The target is a helix-turn-helix domain-containing protein from Lentzea.

Target sequence: MPLSEDNSPFEMARRATRKAEFTRALKQLLKESELSLKQLAEKAGSELPRTTAHNLVTKQFPKREGQLRAFLTGCGVSTEDITRWVKEWQRLLFNEQQADSPDASA

Starting nanobody, numbered sequentially along the chain: QVQLQESGGGLVQAGGSLRLSCAASGTLSIINAMGWYRQAPGKERELVAGIYSNSGFYYADSVKSRFTISRDNAKNTVYLQMNSLKPEDTAVYYCAARNLDDNTQWYWGQGTQVTVSS

Here is the predicted structure of the unmutated complex.
């Protein structure tokens, strides 16, 4: 089955500017893998309990690199592509949070 | 609850090096990620580098291979080694810290000026 890179879950993650958009990318990746959350948790092991996997596709940005890697591995993402996903996760981990420092313009 | 103090900024010629330090004090058990941001006049603040685990580092593409973030485990101090400095690296550099386990706000330092002359 041909998959366009423009339509891929990774392209959704790469274009994401907000953490919620990254969550949608993971949800789409799980959908395309055709796994249930139970199957994903079984493949991913103890790093990714079923409840955590559910949260990652519904409402929660991955808090730790290991959780993300376990999710991606469980969905069958190659080692090379996992590195690309992690780079986008790192960007959002540090970038989406607005500076809370006093704003001189105020 | 967390105070951050940057140091090590200054004036340096292009091609030179500086090492920035960020010392954290206060309730340090709530801090497990730290990063450096910079803001040049008239520009938005941008992420430069971050550290979020013993081996988890992030670098913006513009500083990759020239800057190195590191941590002194004994001092709760994070460093930014800046090599091969260019005039476009001129900015106020800010240290920031947070707890990844809690949806809490970032703690910020006051900033330190780095000026790179040609």
């Amino acid at each position: 089955m041909p998959l366009s890179e423009d339509n891929s879950p990774f392209e959704m993650a790469r274009r994401a500017t907000r953490k919620a958009e990254f969550t949608r990318a993971l949800k789409q990746l799980l959908k395309e893998s055709e796994l249930s959350l139970k199957q994903l948790a079984e493949k991913a092991g103890s790093e990714l309990p079923r409840t955590t996997a559910h949260n990652l596709v519904t409402k929660q940005f991955p808090k730790r690199e290991g959780q993300l890697r376990a999710f991606l591995t469980g969905c069958g993402v190659s080692t090379e592509d996992i590195t690309r996903w992690v780079k986008e996760w790192q960007r959002l981990l540090f970038n989406e949070q607005q500076a809370d420092s006093p704003d001189a313009s105020a | 609850q967390v105070q951050l103090q940057e140091s090590g900024g200054g004036l340096v010629q292009a091609g030179g090096s500086l090492r920035l330090s960020c010392a954290a004090s206060g309730t340090l058990s709530i801090i497990n990620a730290m990063g450096w941001y910079r803001q040049a006049p008239g520009k938005e603040r941008e992420l430069v580098a971050g550290i979020y685990s013993n081996s988890g580092f992030y670098y913006a593409d513009s500083v990759k291979s020239r800057f190195t973030i590191s941590r002194d485990n004994a001092k709760n101090t994070v460093y930014l080694q800046m090599n091969s400095l260019k005039p476009e690296d001129t900015a106020v550099y800010y240290c920031a810290a947070r707890n990844l386990d809690d949806n809490t706000q970032w703690y910020w330092g006051q900033g330190t000026q780095v000026t790179v002359s040609s």

All structures and binding changes described here are a computational model's predictions, not observations.

## Round 1: M34A/G56T

The binder's Met34, in CDR1, grazes target Phe94, and its Gly56, in CDR2, grazes target Glu65. Mutating both is predicted to weaken binding sharply relative to the starting design, the initial baseline. No reliable pose emerges, and such faint original contacts do not explain the loss.

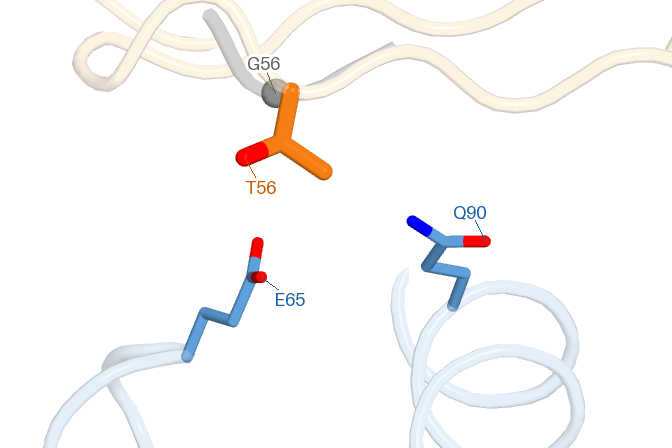
G56T on the baseline's pose near target Glu65 and Gln90, with old side chains gray, new ones orange and target residues blue. These views use one predicted model apiece and draw its polar contacts as dashes; a bond that most other predictions lack is treated as absent in the text.

## Round 2: M34A/Y52S/Q105K

M34A is joined by mutations at CDR3 Gln105, which has no steady contact, and CDR2 Tyr52. This tyrosine hydrogen-bonds to target Glu65 and Gln90 and packs against them and Trp89, Leu93 and Phe94. Predicted binding is much weaker, with no dependable pose. Losing the ring's broad contact may contribute.

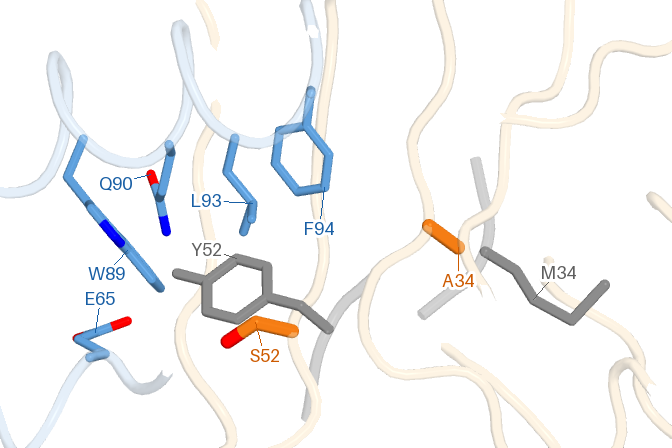
Y52S and M34A with target Glu65, Trp89, Gln90 and Phe94.

## Round 3: G56S/F57I/R98K

Binder Gly56 skims target Glu65, neighboring Phe57 makes a backbone hydrogen bond to target Gln90, and CDR3 Arg98 lies near the like-charged target Lys19. The trio is predicted to weaken binding greatly. The pose is uncertain and the cause unclear, though lysine would not relieve the charge repulsion.

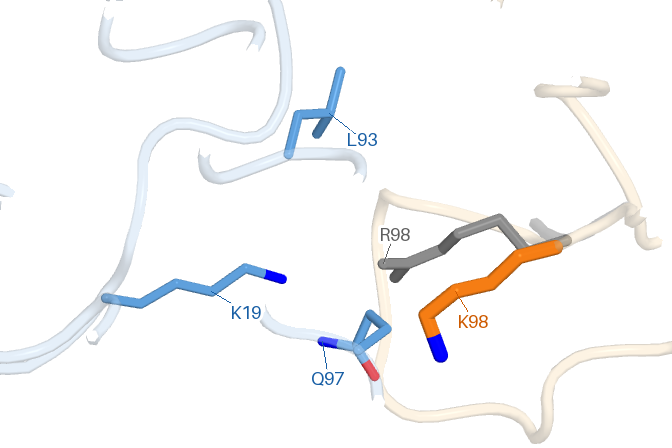
R98K on the baseline's pose, with target Lys19, Leu93 and Gln97.

## Round 4: Y58K/W106Q

The binder's Tyr58, in CDR2, rests against target Gln90 and Arg91, while Trp106, in CDR3, rests against target Phe94. A large loss of binding is predicted, without a trustworthy pose. Flexible polar side chains probably replace these rings poorly, and lysine brings positive charge toward Arg91.

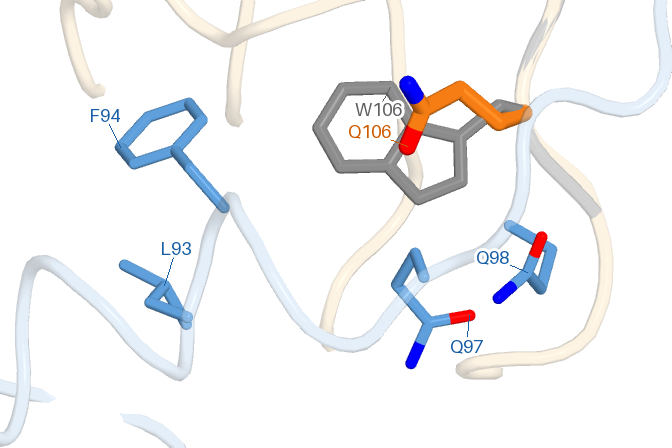
W106Q on the baseline's pose, with target Leu93, Phe94 and Gln97.

## Round 5: Y52S/D101E

Serine again replaces the binder's widely packed Tyr52, while CDR3 Asp101, salt-bridged to target Arg64, lengthens to glutamate. This pair is predicted to weaken binding severely and yields no settled pose. The charge survives, but lost ring packing or altered salt-bridge geometry could be responsible.

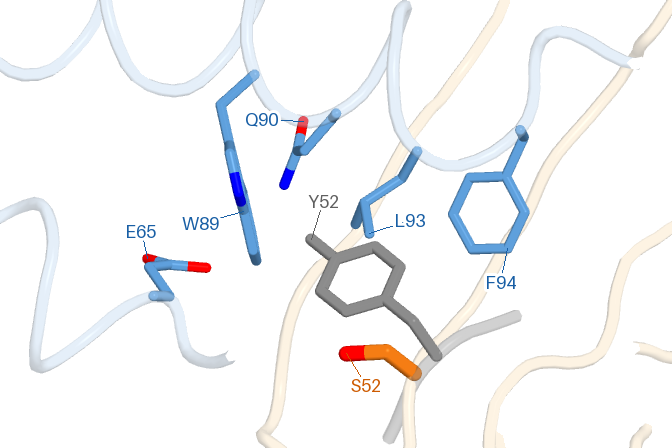
Y52S with target Glu65, Trp89, Gln90 and Phe94.

## Round 6: G56T

Binder Gly56, at the fringe of target Glu65, is now mutated alone. Threonine is predicted to weaken binding, and the pose is unreliable. With its present neighbors, the loop may have too little room or flexibility for a branched side chain.

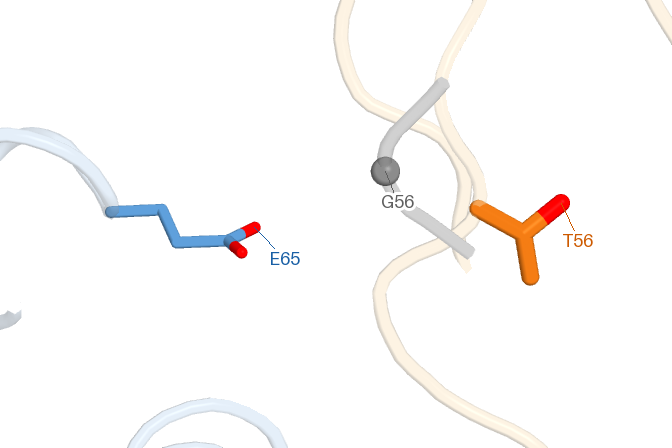
G56T on the baseline's pose beside target Glu65.

## Round 7: Y52W/F57L

Binder Tyr52, which bridges target Glu65 and the helix bearing Gln90, grows to tryptophan. Binder Phe57, bonded through its backbone to Gln90, becomes leucine. Predicted binding falls steeply, with no credible pose. Tryptophan lacks the hydroxyl and may be too bulky, although its effect is not isolated.

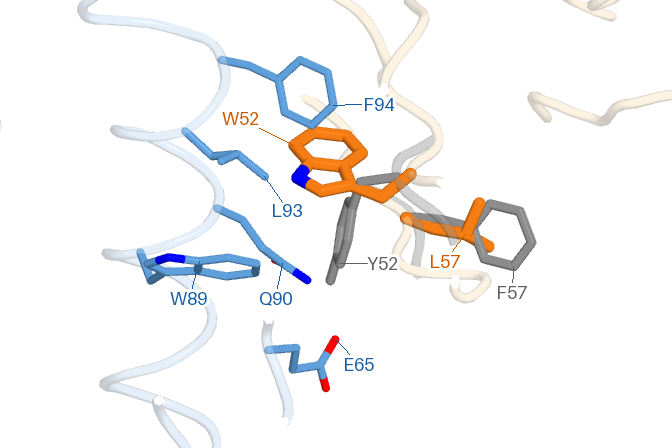
Y52W and F57L with target Glu65, Trp89, Gln90 and Phe94.

## Round 8: Y52T/D101E

Threonine replaces binder Tyr52 against target Glu65 and Gln90, alongside glutamate at binder Asp101, the partner of target Arg64. The combination is predicted to weaken binding substantially, leaving the pose unresolved. As in round 5, a small residue 52 in this loop and a longer residue 101 cannot be judged separately.

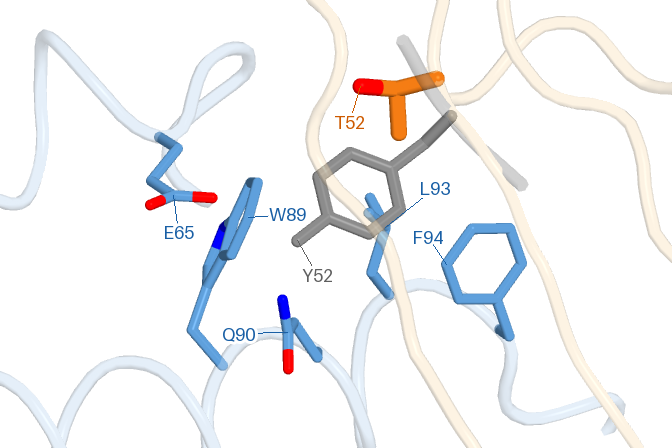
Y52T with target Glu65, Trp89, Gln90 and Phe94.

## Round 9: I51M/F57L/Y58D

In the binder's CDR2, Ile51 brushes target Phe94, Phe57 bonds to target Gln90, and Tyr58 lies against target Gln90 and Arg91. Much weaker binding is predicted, and no pose is dependable. Like lysine earlier, aspartate removes the ring at 58, suggesting that packing matters more there than charge.

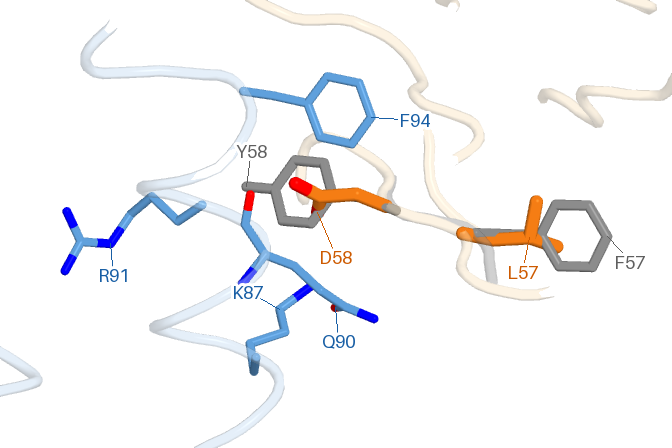
Y58D and F57L on the baseline's pose, with target Lys87, Gln90 and Arg91.

## Round 10: M34A/S53E/N54L

Binder Met34 only brushes target Phe94, and CDR2 residues Ser53 and Asn54 have no steady partners. These mutations are predicted to strengthen binding, and all three enter the baseline.

Binder Glu53 packs against target Arg64 and hydrogen-bonds to the backbone of target Glu65, despite that residue's like charge. Ala34 still brushes Phe94, and Leu54 makes no lasting contact. The new foothold at 53 is a plausible explanation, though no variant isolates it.

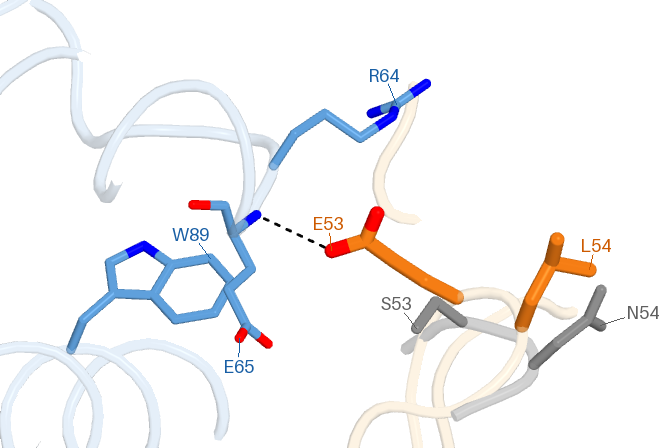
S53E and N54L with target Arg64, Glu65 and Trp89.

## Round 11: Y52N/R98K

Binder Tyr52 still spans target Glu65, Gln90 and the hydrophobic residues beside them, and binder Arg98 sits near target Lys19. Changing both is predicted to weaken binding drastically. No convincing pose forms; asparagine may surrender the ring's packing with nothing nearby to compensate.

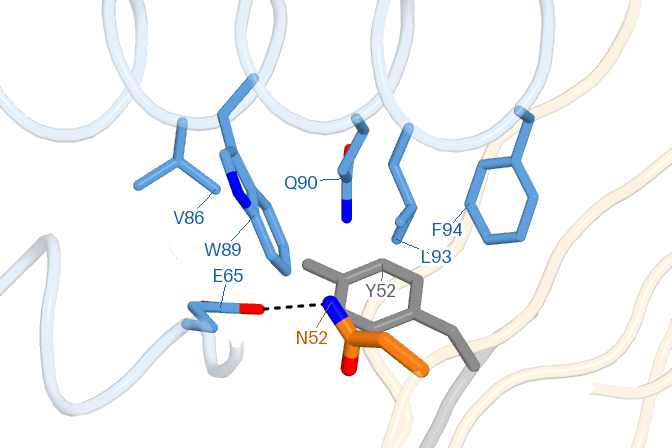
Y52N with target Glu65, Trp89, Gln90 and Phe94.

## Round 12: G50R/Y52F

CDR2 Gly50, lightly touching target Phe94, becomes arginine, while binder Tyr52 loses the hydroxyl available to target Glu65 and Gln90. The model predicts far weaker binding and no clear pose. Crowding at Phe94, lost hydrogen bonding or both could account for it.

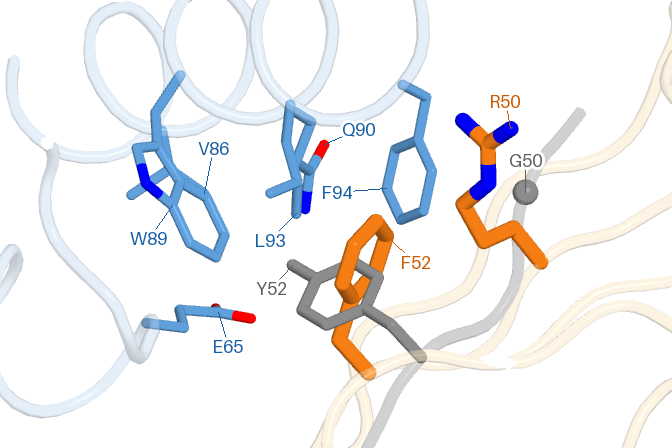
Y52F and G50R with target Glu65, Gln90 and Phe94.

## Round 13: Y52T/G56T

Threonines replace binder Tyr52, with its broad contact from target Glu65 to Phe94, and binder Gly56, which now has no steady partner. The pair is predicted to strengthen binding and becomes part of the baseline.

The pose shifts. Thr52 retains hydrogen bonds to target Glu65 and Gln90 and packs against Trp89 and Phe94. Thr56 bonds to Glu65 and, through its backbone, to Gln90, a link that binder Phe57 gives up. Binder Leu54 gains packing and a backbone bond to Glu65, and framework Tyr37 reaches target Gln97. Binder Glu53 escapes repulsion from Glu65, while framework Asp61 loses its salt bridge to target Lys87.

Both mutations appeared earlier in variants with weaker predicted binding. Shrinking residue 52 may make room for Thr56, though the round 10 mutations could also enable the fit.

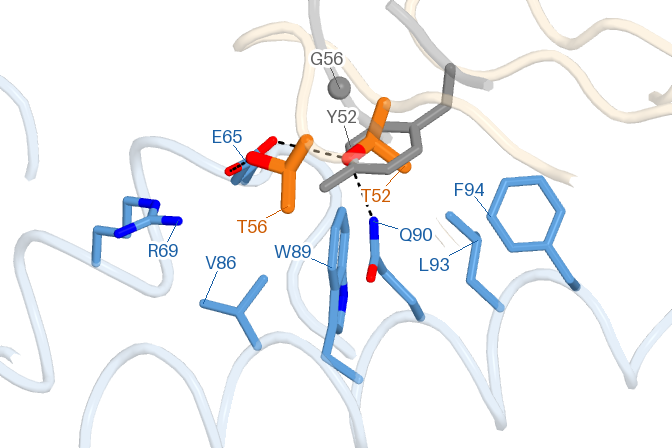
Y52T and G56T with target Glu65, Trp89, Gln90 and Phe94.

## Round 14: T52S/E53D/T56S

The binder's threonines both bond to target Glu65 and Gln90, while its Glu53 forms a salt bridge with target Arg64 and lies near target Glu47. Shortening all three leaves predicted binding essentially unchanged, so the baseline stays.

The serines preserve those bonding partners, with Ser56 adding target Arg69, but Ser52 loses target Phe94. Asp53 bonds to the backbone of target Glu65 and Gly66, forfeits the salt bridge and sits near Glu65's charge. Gains and losses seemingly cancel, with the hydroxyls sustaining the network.

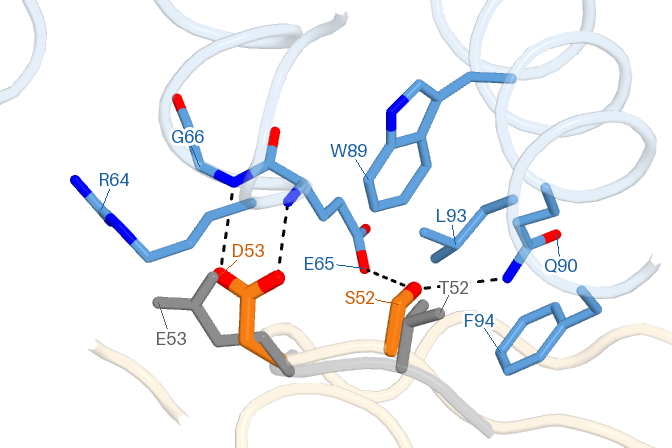
T52S and E53D with target Arg64, Glu65, Gly66 and Gln90.

## Round 15: N32L/G50W

CDR1 Asn32 hydrogen-bonds to the backbone of target Lys63, and binder Gly50 skims target Phe94. These replacements are predicted to weaken binding heavily, with no reliable pose. Leucine's side chain cannot hydrogen-bond, and tryptophan, like arginine before it, may overfill the space beside Phe94.

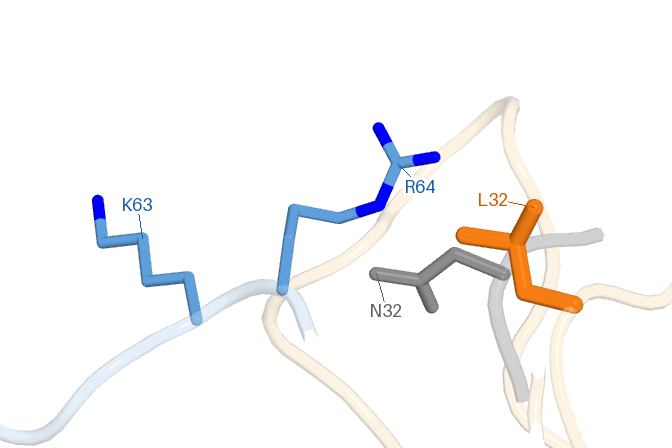
N32L with target Lys63 and Arg64.

## Round 16: F57P

Binder Phe57 now makes only glancing contact with target Gln90. Proline here is predicted to strengthen binding and is carried forward.

Pro57 itself hardly touches Gln90, but binder Thr52 and Glu53 gain packing against target Glu65, and Tyr58 reaches target Phe94. The Thr52–Gln90 and Leu54–Glu65 hydrogen bonds disappear, as does the Glu53–Arg64 salt bridge. Proline probably acts indirectly, stiffening CDR2 in a shape that packs more closely.

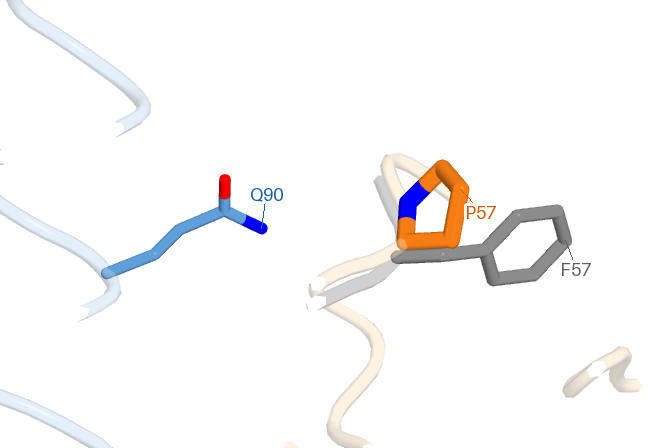
F57P beside target Gln90.

## Round 17: T52S/Y58L

Binder Thr52 bonds to target Glu65 and packs against it, Trp89, Gln90 and Phe94. Binder Tyr58 covers target Lys87, Gln90, Arg91 and Phe94. The smaller replacements are predicted to weaken binding, and the baseline stands.

Leu58 reaches only Gln90, and Ser52 loses Phe94. Recovered polar contacts, including binder Glu53's salt bridge to target Arg64, apparently cannot offset this. Since serine at 52 was tolerated within round 14, the missing tyrosine ring is the likelier cause.

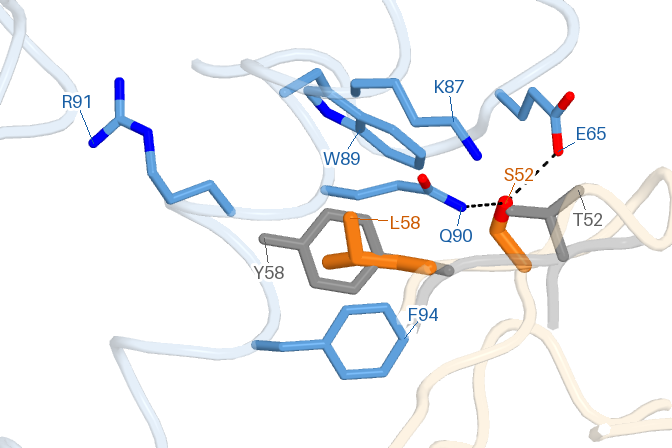
T52S and Y58L with target Glu65, Lys87, Gln90, Arg91 and Phe94.

## What the target wants

The best design, from round 16, carries M34A/Y52T/S53E/N54L/G56T/F57P and is predicted to bind far more strongly than the starting nanobody.

Final sequence: QVQLQESGGGLVQAGGSLRLSCAASGTLSIINAAGWYRQAPGKERELVAGITELSTPYYADSVKSRFTISRDNAKNTVYLQMNSLKPEDTAVYYCAARNLDDNTQWYWGQGTQVTVSS

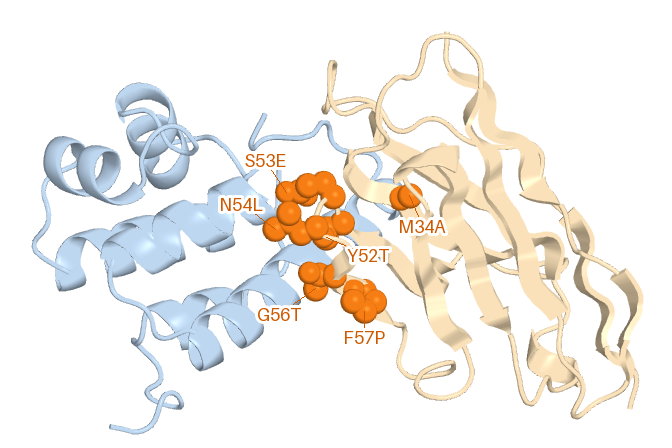
The final complex, with the target pale blue, the binder pale orange and mutated side chains as orange spheres.

The predictions favor a binder that surrounds target Phe94 with nonpolar surface, here from Ala33, Leu47, Thr52, Tyr58 and Trp106, while binder Tyr37 bonds to its backbone. Aromatic rings at binder positions 58 and 106 appear well suited to lying along that helix.

Around target Glu65, they favor small hydroxyl side chains at binder positions 52 and 56 together, an acidic residue at 53 bonding to the target backbone, and proline at 57. Binder Asn32 adds a backbone anchor at target Lys63, and Arg98 pairs with target Glu96.

The predictions disfavor threonine at binder position 56 while Tyr52 remains in the starting loop. They also caution against bulk at 50, losing the rings at 58 or 106, and replacing Tyr52 without adapting its neighbors, although that evidence comes from combined mutations.